# A minibinder against bacterial (3R)-hydroxymyristoyl-[ACP] dehydratase

Target dehydratase: MILFDFIINNEHPSLSGHFPDNPIVPGAIIVEKVIQGLSELETPKEVITLIAIKFIKPILPNQKVAVLCKNISPTLLSFECSVDGKVSVLGRLSIK

Starting binder, 66 residues: MNLYGESILEIKLGNYTILFFEYIDEETGKRYLVVLIYDSKTKKIQEVDDIKKAKEILEEILKELQ

The target site combines a strand, Ile48 to Phe55, with a helical surface carrying Gly27, Ala28, Val31, Glu32 and Ile35. All structures here, and all gains, losses and ties, are computed rather than measured. Each step mutates the incumbent, the best design so far, and mutations carry forward only where stated.

## The helical surface

Step 1 is I45V, on the binder's fourth strand, where Ile45 rests against target Ala28, Val31, Glu32 and Ile35. The variant is a better predicted binder and becomes the incumbent. Val45 gives up Ile35, keeps the others and adds a backbone hydrogen bond to Glu32. The shorter side chain probably lets the strand settle closer.

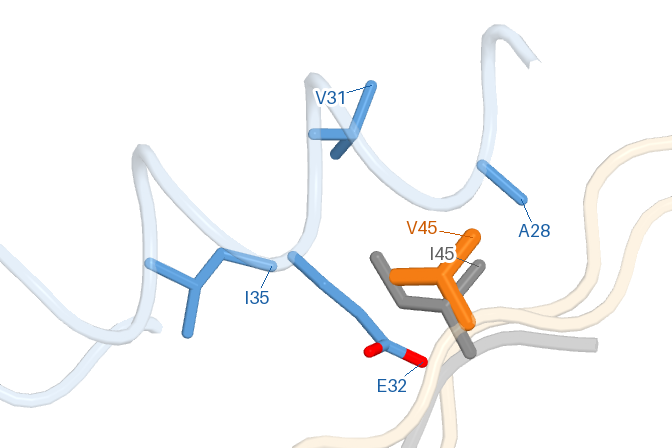
I45V beside target Ala28, Val31, Glu32 and Ile35, with the old side chain gray, the new one orange and target residues blue. Each close-up shows one of several predicted models, with close polar atoms joined by dashes; the text follows the consensus of the predictions, so the two can differ.

Step 2, V45K, puts lysine in place of that valine against target Ala28, Val31 and Glu32. The result is a far poorer predicted binder, with no reliable placement on the target. Despite the nearby acid, a long, charged side chain seems ill suited to this mostly nonpolar patch.

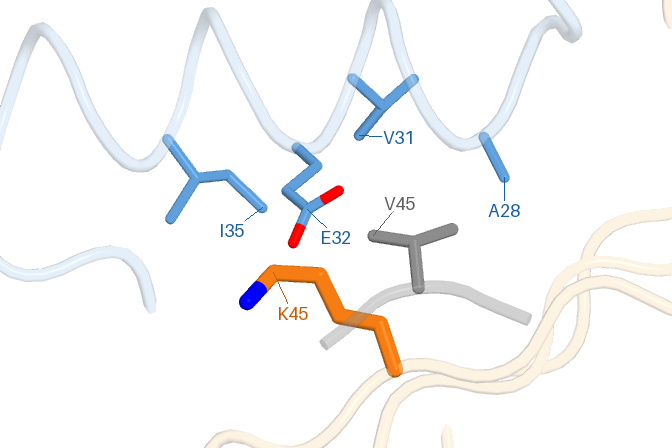
V45K with target Ala28, Val31, Glu32 and Ile35.

## The binder's N-terminal loop and sheet

Step 3 is G5A/E6D/E47A. Binder Gly5 pairs backbones with target Phe55, Glu6 lies against target Lys54, and Glu47 hydrogen-bonds to the backbone of target Gly27 and Ala28. This gives a poorer predicted binder. Ala5 and Asp6 preserve their contacts, but Ala47 only grazes Ala28. Its missing hydrogen bonds may contribute, though no mutation is isolated.

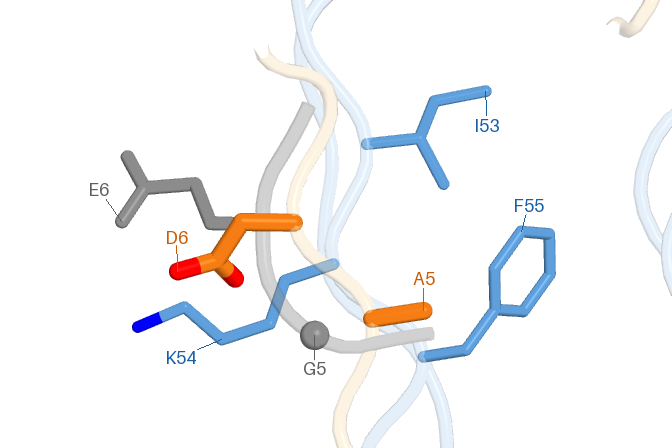
G5A/E6D along target Ile53, Lys54 and Phe55.

Step 4, G5L/S40L/V45L, introduces leucines where the binder meets target Phe55, Ile48 and the helix, respectively. The design is a far poorer predicted binder. It shifts, the loop's backbone pairing with target Phe55 and Ile53 disappears, and Leu45 loses target Ala28 and the bond to Glu32. The combined bulk may prevent close approach.

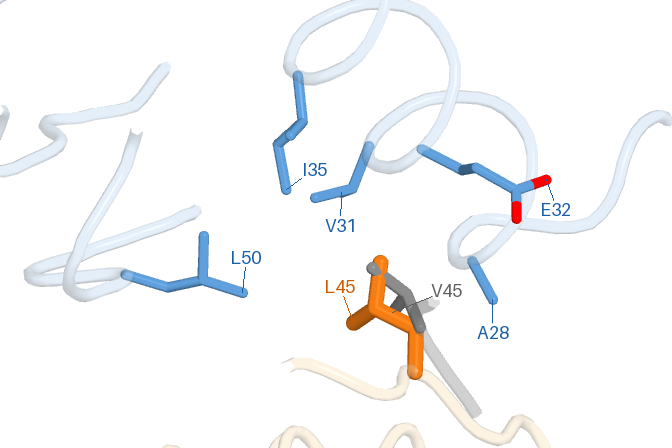
V45L among target Ala28, Val31, Glu32 and Ile35.

Step 5 is L19I/K44E/V45I. Binder Leu19 touches target Leu50 and Ile53, Lys44 skims target Glu32, and Val45 sits on the helix. A far poorer predicted binder results. Ile19 misses Ile53, Glu44 has no lasting contact, and Ile45 lacks the bond to Glu32. Undoing step 1 probably costs something, and altered packing and charge repulsion could add to it.

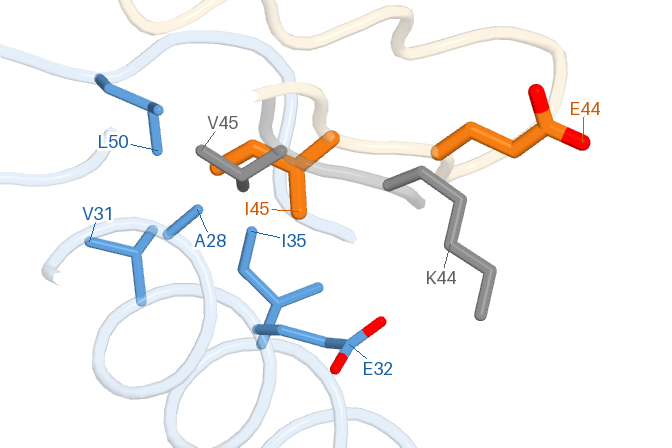
K44E/V45I near target Ala28, Val31, Glu32 and Ile35.

Step 6 is Y4A/S7M/E47L. Binder Tyr4 leans on target Phe55, while Ser7 and Glu47 hydrogen-bond to the target backbone, the former at Ile53 and the latter at Gly27 and Ala28. The variant is a far poorer predicted binder and has no dependable pose. Losing an aromatic ring together with polar side chains plausibly removes too much support.

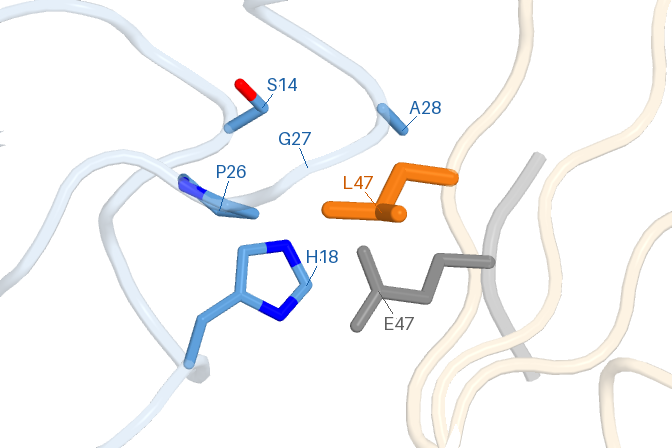
E47L near target His18, Pro26, Gly27 and Ala28.

Step 7, E47Q, swaps the acid bonded to target Gly27 and Ala28 for an amide. It is a comparable predicted binder, and the incumbent stays. Gln47 keeps those bonds, suggesting that the charge is dispensable, although binder Lys43 loses its salt bridge to target Glu46.

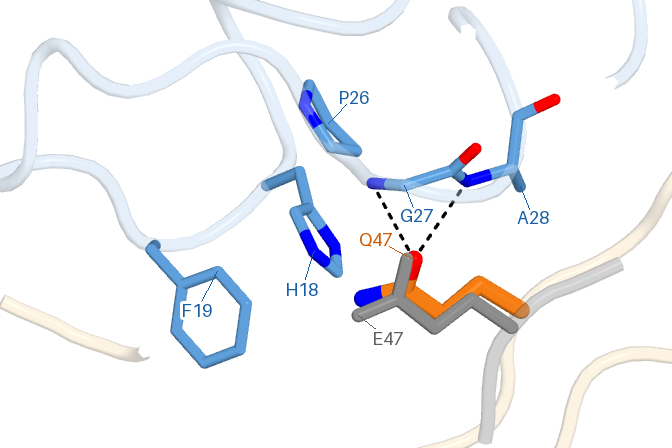
E47Q with target His18, Phe19, Pro26, Gly27 and Ala28.

Step 8, G5Y, changes only the glycine paired with target Phe55. This makes a poorer predicted binder. Tyr5 spreads over target Phe55 through Pro58, but the binder moves and its backbone pairing with Phe55 and Ile53 breaks. The added packing apparently cannot repay that loss.

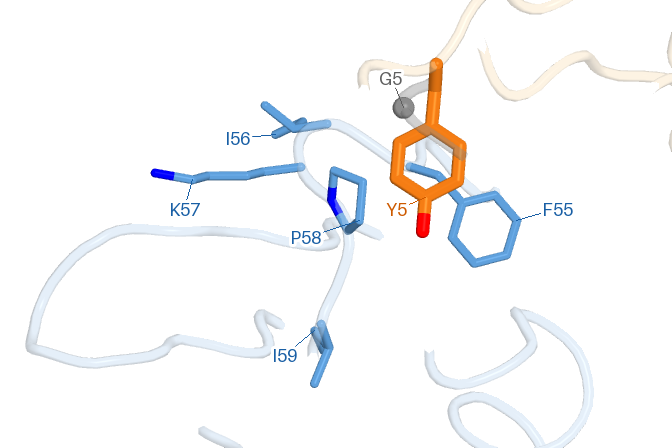
G5Y beside target Phe55 through Ile59, with the old binder laid onto the new pose.

## The binder's third strand and its surroundings

Step 9 is G5Q/L36Y/K43R. Binder Gly5 pairs with target Phe55, Leu36 spans target Ala28 and Phe55, and Lys43 touches target Ile35 and forms the Glu46 salt bridge. The combination is a poorer predicted binder. Gln5 stays paired and Tyr36 bonds to the Ala28 backbone, but Arg43 drops the salt bridge and binder Val45 leaves target Val31. Either crowding or the lost charge pair could be responsible.

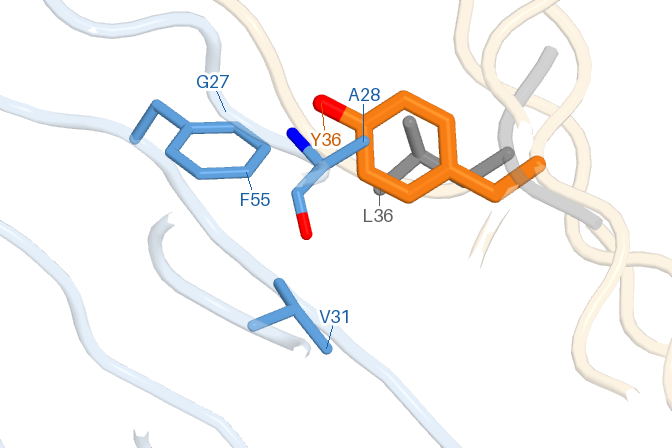
L36Y amid target Gly27, Ala28, Val31 and Phe55.

Step 10, E6D/S7M/L36S, alters binder Glu6 on target Lys54, Ser7 bonded to target Ile53, and Leu36 on target Ala28 and Phe55. It yields a far poorer predicted binder whose position is uncertain. S7M recurs from step 6, but the loss of leucine's nonpolar surface is an equally plausible cause.

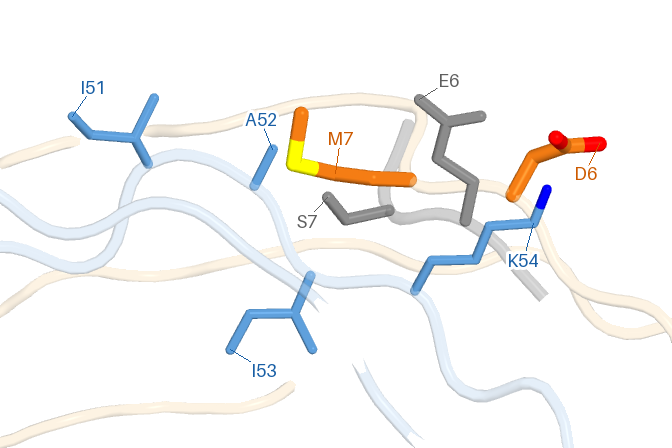
E6D/S7M along target Ile51 through Lys54, with the variant laid onto the earlier design's pose.

Step 11 is L36Q/Y38W/S40M. Binder Leu36 contacts target Ala28 and Phe55, and Ser40 meets target Ile48. Binder Tyr38 covers target Ile35, Val47, Ile48 and Leu50 and bonds to the Val47 backbone. The outcome is a far poorer predicted binder, without a trustworthy pose. Added polarity at 36, the lost tyrosine hydroxyl and extra bulk may each play a part.

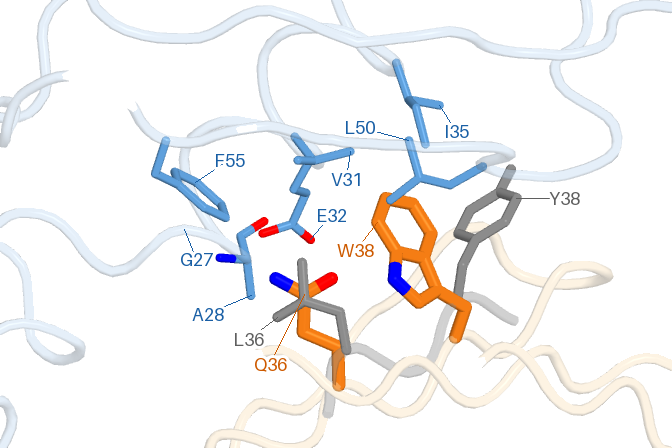
L36Q/Y38W facing target Ala28, Val31, Ile35, Leu50 and Phe55.

## Along the target's strand and helix

Step 12 is E10S/S40A/E47Q. Binder Glu10 hardly reaches target Leu50 and Ile51, Ser40 rests on target Ile48, and Glu47 bonds to target Gly27 and Ala28. This is a better predicted binder, and all three mutations enter the incumbent. Ser10 hydrogen-bonds to the Leu50 backbone and contacts Ile51, while Ala40 and Gln47 only brush the target. The short hydroxyl's new bond is a plausible explanation, but E10S is not tested alone.

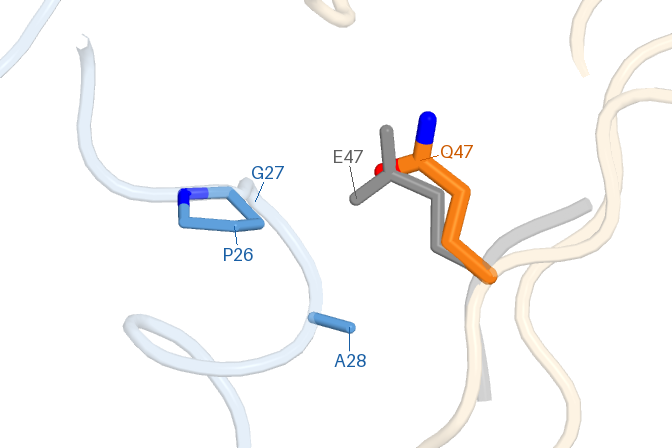
E47Q next to target Pro26, Gly27 and Ala28.

Step 13, K44R, replaces a lysine in faint contact with target Glu32. The variant is about as good a predicted binder and is not retained. Arg44 forms a salt bridge with Glu32, whose benefit may be offset by the cost of shedding water.

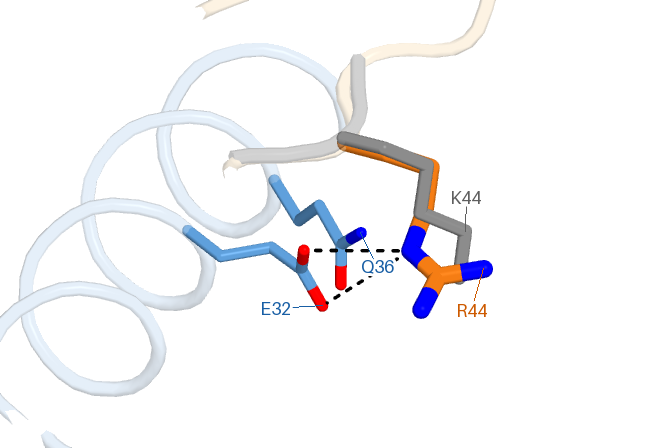
K44R beside target Glu32 and Gln36.

Step 14, E6P, changes the loop glutamate lying against target Lys54. It leaves a similar predicted binder, so Glu6 stays. Pro6 still touches Lys54, suggesting that this contact needs no negative charge.

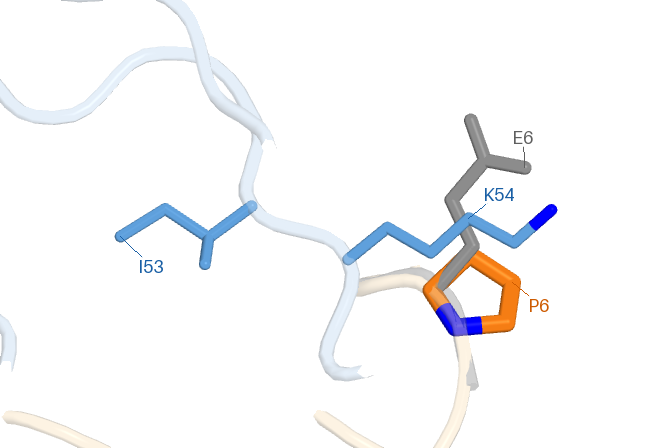
E6P with target Ile53 and Lys54.

Step 15 is T17L, on the binder's second strand, where Thr17 touches target Leu50 and bonds to its backbone. The design becomes a far poorer predicted binder. Leu17 contacts target Thr49 and Leu50 but loses the bond, and binder Ser10 loses its own bond to Leu50. A larger, nonpolar side chain probably leaves this stretch of backbone without polar partners.

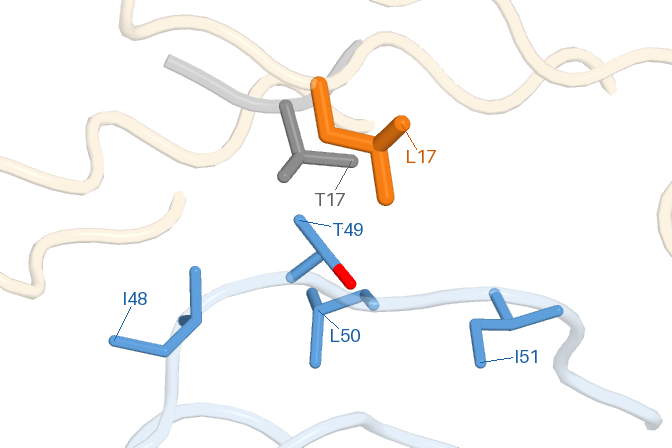
T17L along target Ile48, Thr49, Leu50 and Ile51.

Step 16, L36P, replaces the leucine bridging target Ala28 and Phe55. It produces a far poorer predicted binder. Pro36 makes no persistent contact, and binder Val45 loses its bond to target Glu32. Besides removing packing, proline lacks a backbone NH and may distort the sheet.

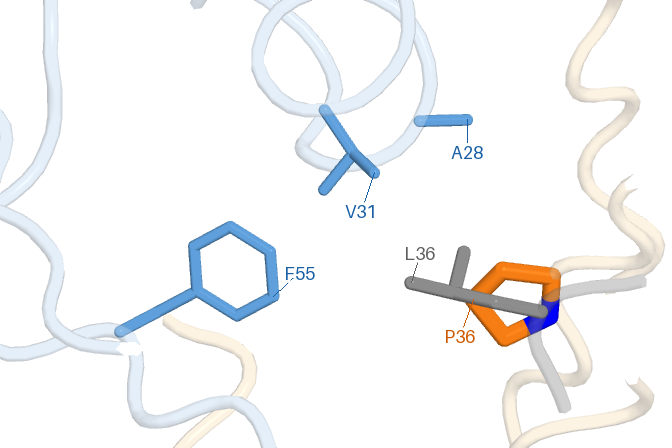
L36P opposite target Ala28, Val31 and Phe55.

## The whole interface

The overall best is the step 12 design, carrying E10S/S40A/I45V/E47Q. It is a far better predicted binder than the start, with a confidently modelled interface.

Final binder: MNLYGESILSIKLGNYTILFFEYIDEETGKRYLVVLIYDAKTKKVQQVDDIKKAKEILEEILKELQ

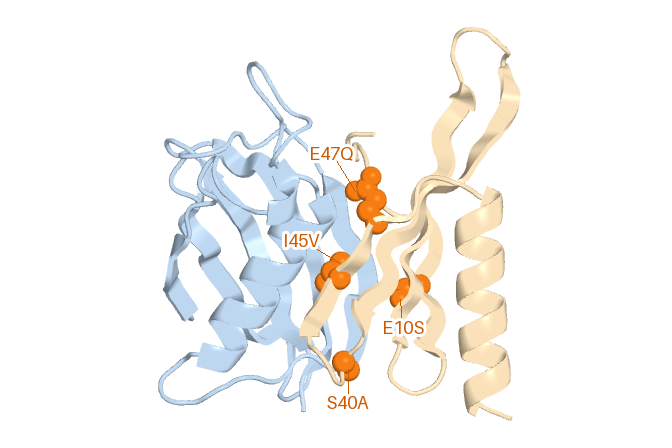
The final complex, with the target pale blue, the binder pale orange and side chains that differ from the start as orange spheres.

Along the target's strand, the predictions favor small binder residues that hydrogen-bond to its backbone: Gly5 with target Phe55, Ser7 with target Ile53, and Ser10 and Thr17 with target Leu50. Single mutations support Gly5 and Thr17, whereas the case for the serines rests on contacts and combined mutations.

Toward the helix, they favor modest nonpolar side chains, with binder Val45 on target Ala28 and Val31, and binder Leu36 reaching target Phe55. Binder Tyr38 offers both a ring and a hydroxyl, and binder Lys43 pairs with target Glu46, though neither is tested alone. Binder positions 6, 44 and 47 tolerate proline, arginine and glutamine, respectively.

The predictions disfavor a bulky residue at binder position 5, leucine at 17, proline at 36 and lysine at 45. Extra side-chain contact is not expected to help when it displaces hydrogen bonds to the target's backbone.